# Editing a nanobody against Kaiso

The target is the human transcriptional regulator Kaiso: GSMESRKLISATDIQYSGSLLNSLNEQRGHGLFCDVTVIVEDRKFRAHKNILSASSTYFHQLFSVAGQVVELSFIRAEIFAEILNYIYSSKIVRVRSDLLDELIKSGQLLGVKFIAELGVPLSQ

The starting nanobody, numbered sequentially along its chain, is: QVQLQESGGGLVQPGGSLRLSCAASGTTVSSHPMGWYRQAPGKERELVASIVPSGITNYAESVEGRFTISRDNVKNTLYLQMNSLKPEDTAMYYCRDEIRQSWGQGTQVTVSS

This is the structural model for those sequences.
């Protein structure tokens, strides 16, 4: 047999996670493979339990006991929509500054770390 | 089965204080996000205070600085300390387990001279 050295190959697809999340967000936009409806005030949000539970400690705990329809009483629909957009995009885009405090408080309750920490100074 | 029992409400004068308690069974108050809500006659139920398992607390703007949510993990009980009470704080107060989405029966707080 060949005595050529065995090598360990490492490669990283730096676009993979963004591409995957983008595809999941497209699915959300069409209601494809969504397994939960989250009702906030009078609005209904279709989503994927595994995406929500992976990004939110609240949803991680909730989906251990809840069915396919859940209603949230501690958050306004406008704020939830922004958090949901973040979950499916990794970005906060052009959110009005007068909503920031409410967004942070809701992120703390939902256990969405990035949102919860928006008001915390970065490394000083 | 989750059961939540509120107590400690009553009639107080403006500027007074009350401490509400919510005794829990079938759940652990330290393990779930918990909230205190209130509902005044003719109004929608609104979140007053919340505490998450990590201990982070949040308050409605109308009560910040006057109310304090806390918990006693040994007694499995959630508390709401209400200071500097105003007539606008008059409402039925409920505790809630945000994971189980369970409500207590409520305790009435009336602030009146």
């Amino acid at each position: 047999g060949s005595m050529e050295s065995r090598k360990l190959i490492s490669a990283t697809d730096i676009q993979y996670s963004g591409s995957l999340l983008n595809s999941l967000n497209e699915q959300r936009g069409h209601g494809l493979f969504c397994d939960v409806t989250v009702i906030v005030e009078d609005r209904k949000f279709r989503a994927h339990k595994n995406i929500l539970s992976a990004s939110s400690t609240y949803f991680h705990q909730l989906f251990s006991v809840a069915g396919q329809v859940v209603e949230l009483s501690f958050i306004r629909a406008e704020i939830f929509a922004e958090i949901l957009n973040y979950i499916y995009s990794s970005k906060i885009v052009r959110v009005r500054s007068d909503l920031l405090d409410e967004l942070i408080k809701s992120g703390q309750l939902l256990g969405v770390k990035f949102i919860a920490e928006l008001g915390v100074p970065l490394s000083q | 089965q989750v059961q939540l029992q509120e107590s400690g409400g009553g009639l107080v004068q403006p500027g007074g204080s009350l401490r509400l308690s919510c005794a829990a069974s079938g759940t652990t108050v330290s393990s779930h996000p918990m909230g205190w809500y209130r509902q005044a006659p003719g109004k929608e139920r609104e979140l007053v205070a919340s505490i998450v398992p990590s201990g982070i607390t949040n308050y409605a703007e109308s009560v910040e600085g006057r109310f304090t949510i806390s918990r006693d993990n040994v007694k499995n009980t959630l508390y709401l300390q209400m200071n500097s009470l105003k007539p606008e704080d008059t409402a039925m107060y409920y505790c809630r387990d945000e994971i189980r989405q369970s409500w207590g029966q409520g305790t009435q707080v009336t602030v009146s001279s």

All structures and outcomes here are computed, and none comes from a binding measurement.

## Pro33 to Tyr, Ile99 to Phe and Arg100 to Gly

In the nanobody's CDR1 loop, Pro33 grazes target Tyr58, Gln61 and Leu109. In CDR3, Ile99 rests against target Tyr58, Gln61 and Leu62, while Arg100 just reaches target Val65. The variant's predicted grip is far looser, so the starting sequence remains the working design. No reliable complex emerges. The new rings may crowd the helical surface, but no single edit can be blamed.

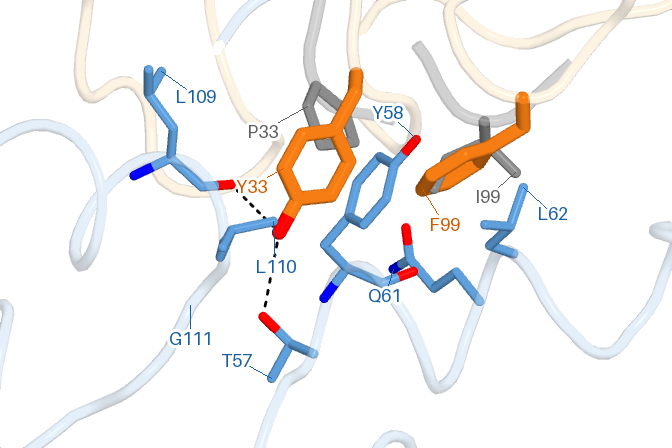
Ile99 to Phe and Pro33 to Tyr, with old side chains gray, new ones orange, and target residues including Tyr58, Leu62 and Leu109 blue. Only one of the repeated predictions is pictured each time, with dashes for its possible hydrogen bonds; a bond that most other predictions lack is treated as absent in the text.

## Ser31 to Val, Ser50 to Gly and Gln101 to Leu

The backbone of Ser31 (CDR1) hydrogen-bonds to target Gln61, and Ser50 (CDR2) touches target Leu109. Gln101 (CDR3) meets target Leu62 and hydrogen-bonds to the backbone of target Glu71. The variant shows reduced predicted binding and is dropped. Its placement is uncertain. Leucine cannot make glutamine's side-chain hydrogen bond, which may contribute.

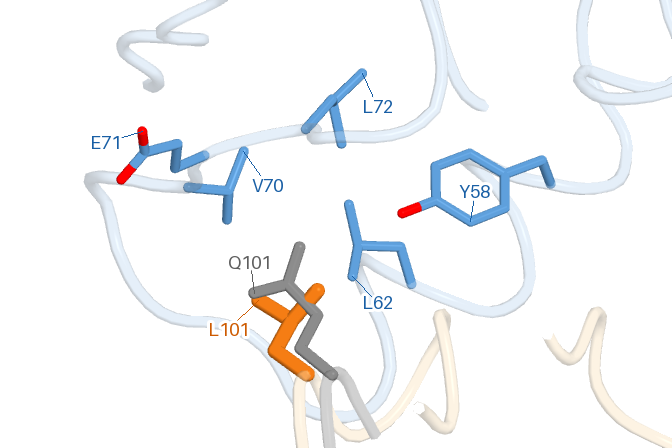
Gln101 to Leu beside target Leu62 and Glu71.

## Gln101 to Ser

This edit shortens the residue that spans target Leu62 and Glu71. When it enters the working design, predicted binding declines sharply, so glutamine stays. The new contacts are unclear, but serine is probably too short to bridge the target's helix and strand.

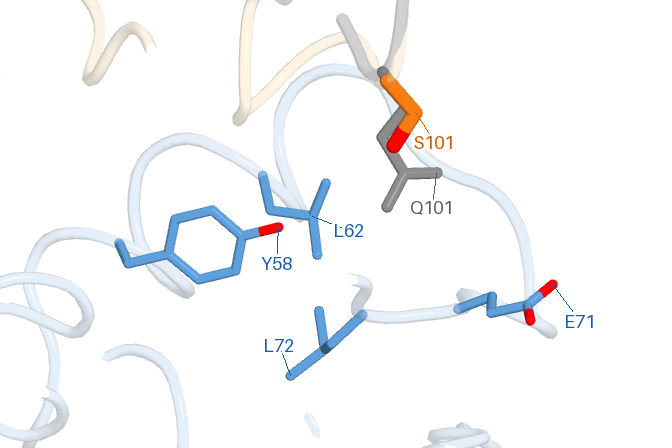
Gln101 to Ser, overlaid on the earlier pose, with target Leu62 and Glu71.

## Glu98 to Asp

Glu98 in CDR3 lies against target Phe74, and its backbone hydrogen-bonds to target Tyr58. The variant's modelled grip is much looser, and it is discarded. It has no dependable position on Kaiso. Aspartate keeps the charge but is one methylene shorter, suggesting that reach matters here.

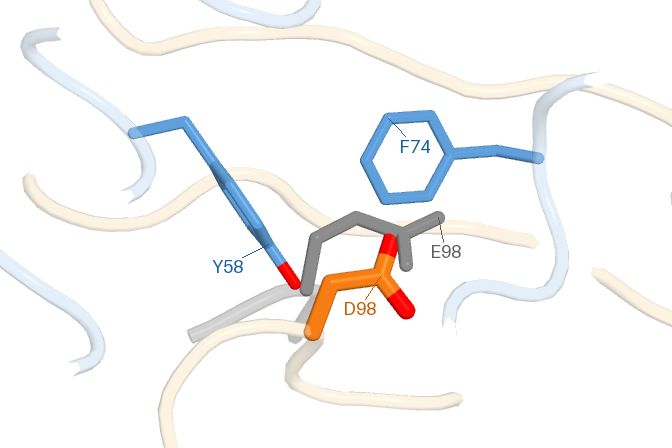
Glu98 to Asp with target Tyr58 and Phe74.

## Pro33 to Ile

Pro33 makes only glancing contact with target Tyr58, Gln61 and Leu109. The variant shows improved predicted binding and becomes the working design. Ile33 nestles against target Tyr58, Phe74 and Leu109. Covering this nonpolar patch probably outweighs the loss of a hydrogen bond between binder Asn58 and target Gln108.

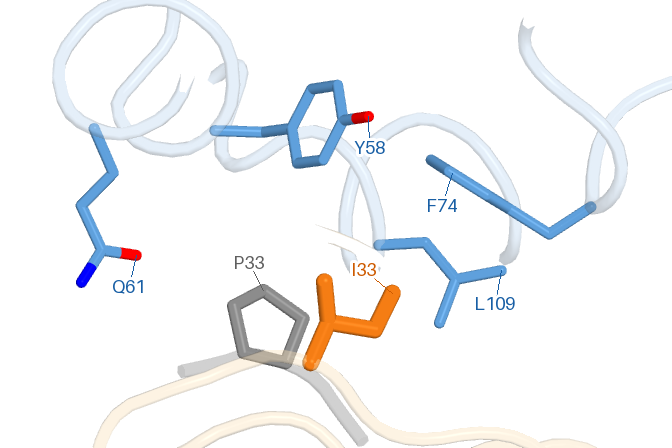
Pro33 to Ile among target Tyr58, Gln61, Phe74 and Leu109.

## His32 to Leu, Ile33 to Pro and Ile56 to Thr

His32 (CDR1) skims target Gln61, Ile33 covers the nonpolar patch, and Ile56 (CDR2) leans on target Gln108. With these edits, computed binding declines steeply, and none is kept. The complex is poorly defined. Restoring proline presumably surrenders isoleucine's gain, though the other edits may also matter.

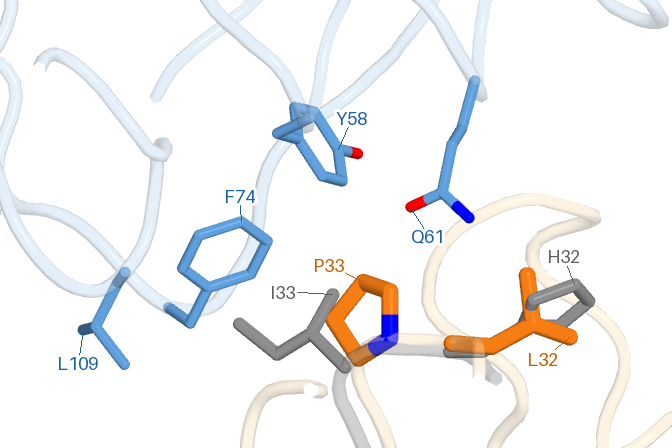
Ile33 to Pro and His32 to Leu near target Tyr58, Gln61 and Phe74.

## Ile33 to Glu

An acid replaces the side chain touching target Tyr58, Phe74 and Leu109. The predicted grip is far looser, so isoleucine stays. No trustworthy structure results, but the likely cost is stripping water from a charge to place it among nonpolar groups.

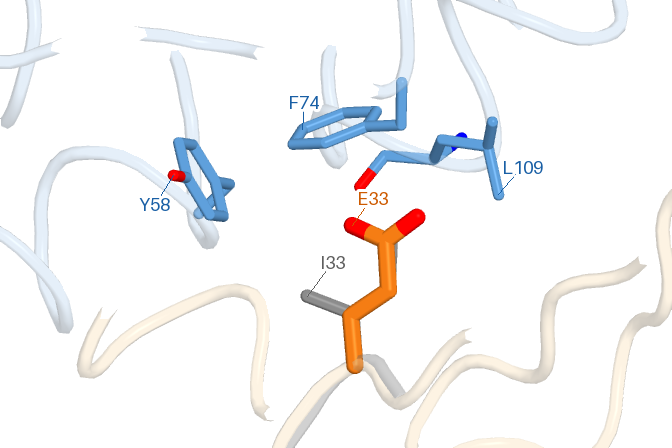
Ile33 to Glu, overlaid on the earlier pose, with target Tyr58, Phe74 and Leu109.

## Arg96 to Glu

Arg96 in CDR3 hydrogen-bonds to Ser73 in a target loop. The variant shows greatly reduced predicted binding and is set aside. Its contacts cannot be assigned. Glutamate is shorter, oppositely charged and unable to donate a hydrogen bond, and any of these differences could be responsible.

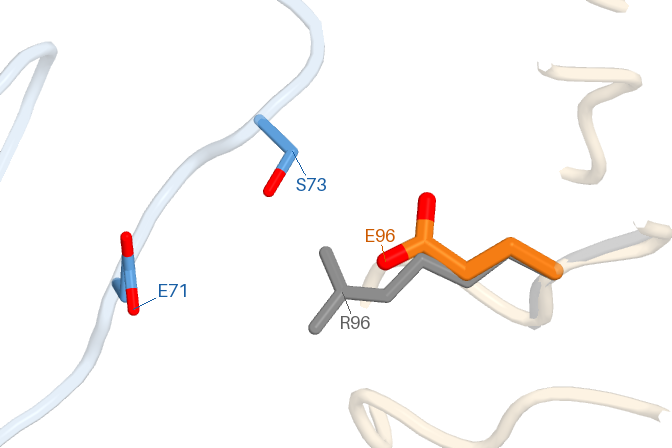
Arg96 to Glu, overlaid on the earlier pose, with target Glu71 and Ser73.

## Ser31 to Ala, Ser50 to Asp and Gln101 to Gly

Ser31 bonds through its backbone to target Gln61, Ser50 now only brushes target Leu109, and Gln101 rests on target Leu62. When these edits are introduced, modelled binding falls markedly, and the working design stands. The variant cannot be placed reliably. A charge near leucine and the loss of glutamine's side chain are both plausible causes.

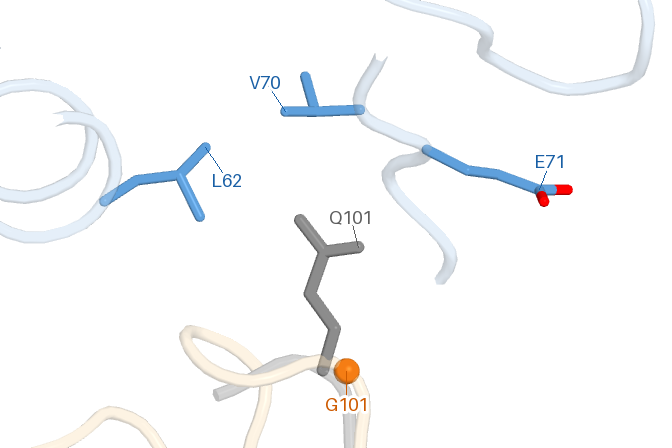
Gln101 to Gly, overlaid on the earlier pose, with target Leu62, Val70 and Glu71.

## Gln101 to Gly

Here only the side chain touching target Leu62 is removed. The expected grip is much looser, and the edit is rejected. Although the geometry is uncertain, glycine probably sacrifices packing and makes CDR3 more flexible. Like serine, it points to a need for glutamine's reach.

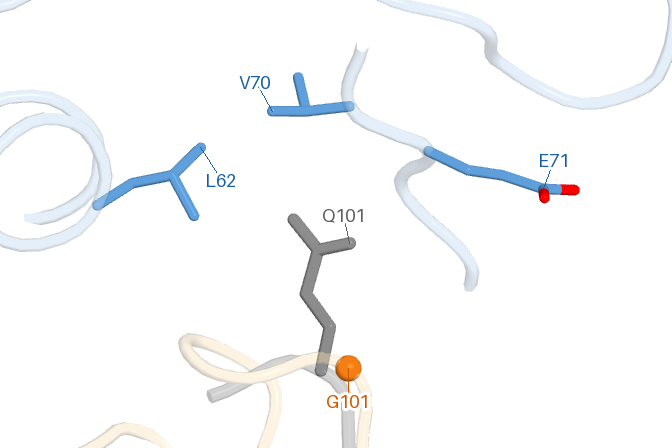
Gln101 to Gly beside target Leu62, Val70 and Glu71.

## Asn58 to Leu

Binder Asn58 in CDR2 contacts target Lys105 and Leu109. The variant shows much weaker predicted binding and is dropped. No clear binding mode explains why. Leucine may fit poorly where a smaller, polar side chain is accommodated.

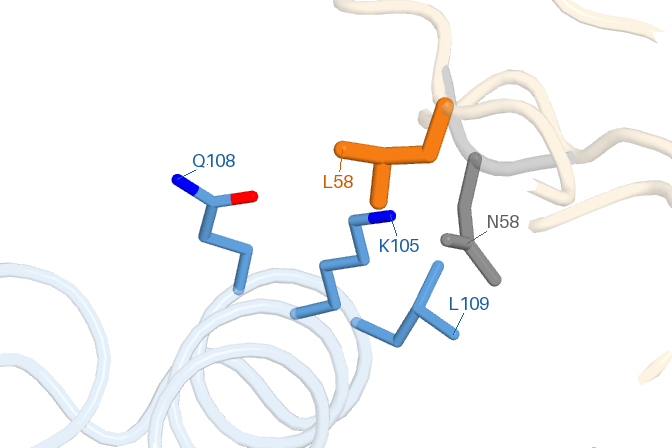
Asn58 to Leu near target Lys105, Gln108 and Leu109.

## Ile33 to Leu, Asn58 to Phe and Glu98 to Phe

Ile33 covers the nonpolar patch, Asn58 meets target Lys105 and Leu109, and Glu98 engages target Tyr58 and Phe74. When all three change, predicted binding declines severely, so the edits are discarded. The arrangement is unresolved. The bulky rings or leucine's different branching could each disturb the fit.

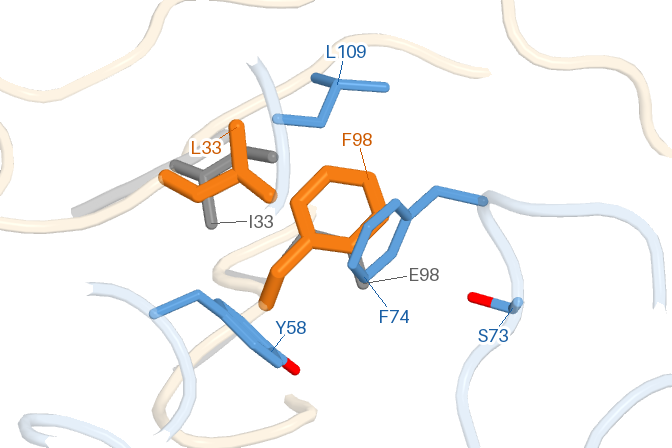
Ile33 to Leu and Glu98 to Phe with target Tyr58, Phe74 and Leu109.

## Arg100 to Tyr

Arg100 has no consistent target contact in the working design. The variant's predicted grip is tighter, and the edit is carried forward. Tyr100 lies against target Val65, although binder Tyr37 loses a hydrogen bond to the backbone of target Ser73. The ring probably offers valine a better nonpolar surface than flexible, charged arginine does.

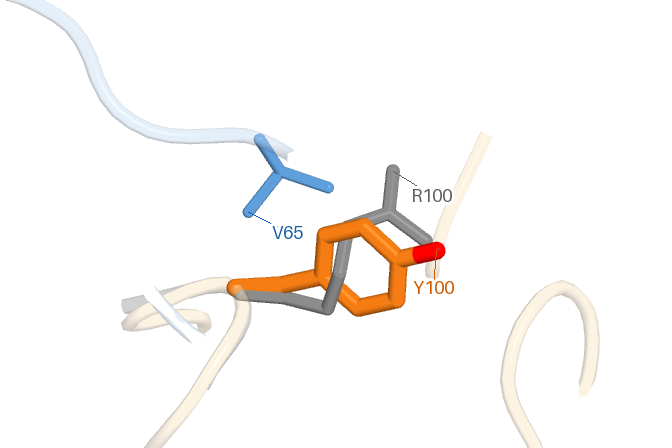
Arg100 to Tyr beside target Val65.

## Glu98 to Val

Glu98 still touches target Phe74 and bonds through its backbone to target Tyr58. The variant shows sharply reduced computed binding, so glutamate stays. Its contacts are indeterminate. Like aspartate, valine may be too short to lie along Phe74, and it also removes the charge.

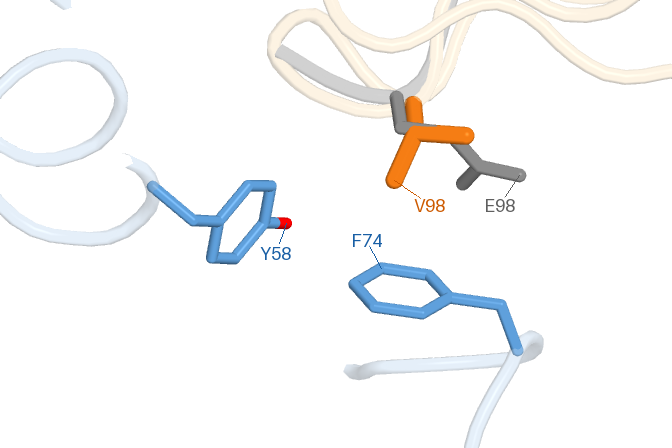
Glu98 to Val, overlaid on the earlier pose, with target Tyr58 and Phe74.

## Ile33 to Val, Ser50 to Ala and Asn58 to Thr

Ile33 contacts target Tyr58, Phe74 and Leu109, Ser50 grazes target Leu109, and Asn58 now rests only on target Lys105. When these edits enter the working design, predicted binding improves, and all three are kept.

Val33 retains only target Tyr58, but Ala50 settles against target Leu109, and Thr58 meets both target Lys105 and Leu109. That lysine also gains a hydrogen bond with the backbone of binder Tyr59 and a salt bridge with binder Glu64. The compact side chains may let this target helix sit closer, though their individual contributions cannot be separated.

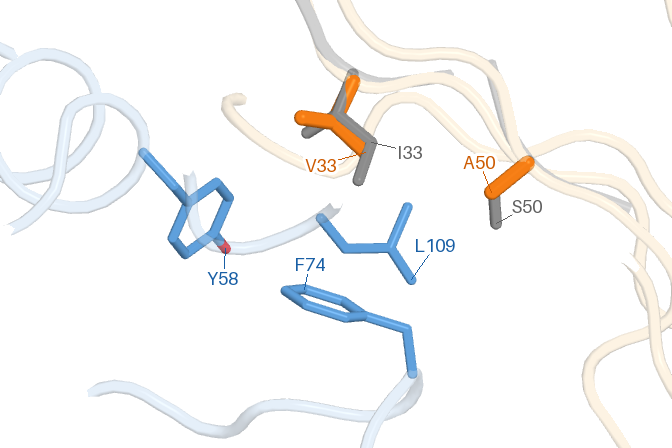
Ile33 to Val and Ser50 to Ala with target Tyr58, Phe74 and Leu109.

## Ala50 to Leu, Tyr59 to Ile and Tyr100 to Phe

Ala50 touches target Leu109, the backbone of Tyr59 (CDR2) bonds to target Lys105, and Tyr100 covers target Val65. The modelled grip is far looser, and the variant is rejected.

Leu50 reaches target Phe74 as well as Leu109, and Phe100 keeps target Val65. However, Ile59 makes no lasting contact, and binder Glu64 loses its salt bridge. Releasing target Lys105 probably costs more than the added packing returns, whichever edit causes it.

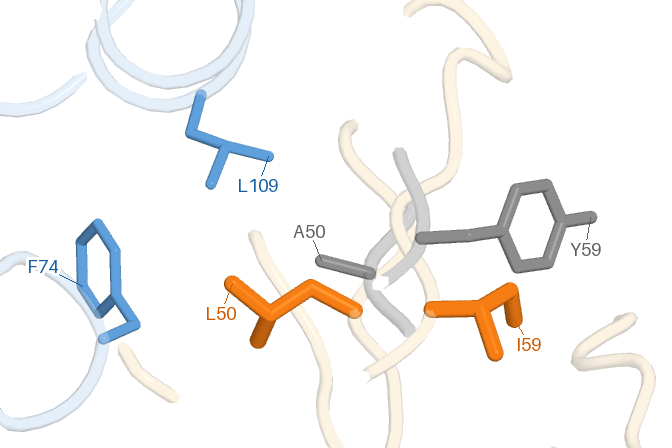
Ala50 to Leu and Tyr59 to Ile with target Phe74 and Leu109.

## The design with Val33, Ala50, Thr58 and Tyr100

The best design overall is: QVQLQESGGGLVQPGGSLRLSCAASGTTVSSHVMGWYRQAPGKERELVAAIVPSGITTYAESVEGRFTISRDNVKNTLYLQMNSLKPEDTAMYYCRDEIYQSWGQGTQVTVSS

It carries Pro33 to Val, Ser50 to Ala, Asn58 to Thr and Arg100 to Tyr. It is predicted to bind far better than the starting nanobody, and its interface is modelled with confidence.

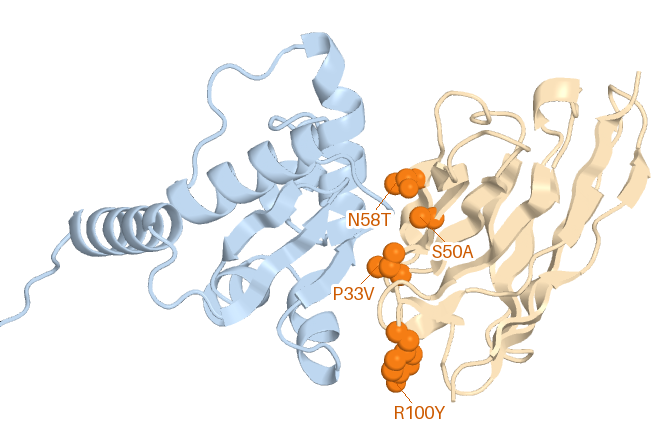
The whole final complex, with Kaiso pale blue, the nanobody pale orange and the changed side chains as orange spheres.

## What Kaiso wants from a binder

The predictions favor modest nonpolar side chains facing target Tyr58, Phe74 and Leu109. At binder position 33, isoleucine helps by itself, and valine does better still when accompanied by Ala50 and Thr58. Tyrosine at binder position 100 extends the interface to target Val65.

They also favor keeping Arg96, Glu98 and Gln101 in CDR3, long polar residues for which every single replacement tried is strongly unfavorable. The best design retains Ile99 against target Tyr58, Gln61 and Leu62, and holds target Lys105 through the Tyr59 backbone and framework Glu64. Framework Tyr37 and Leu47 meet the target loop at Ser73 and Phe74, though neither is tested by an edit.

The predictions argue against a negative charge at binder position 33 or 96, shorter side chains at 98 or 101, and leucine at 58. More tentatively, the combined edits warn against adding bulk around the nonpolar patch, especially if the links to target Lys105 are lost.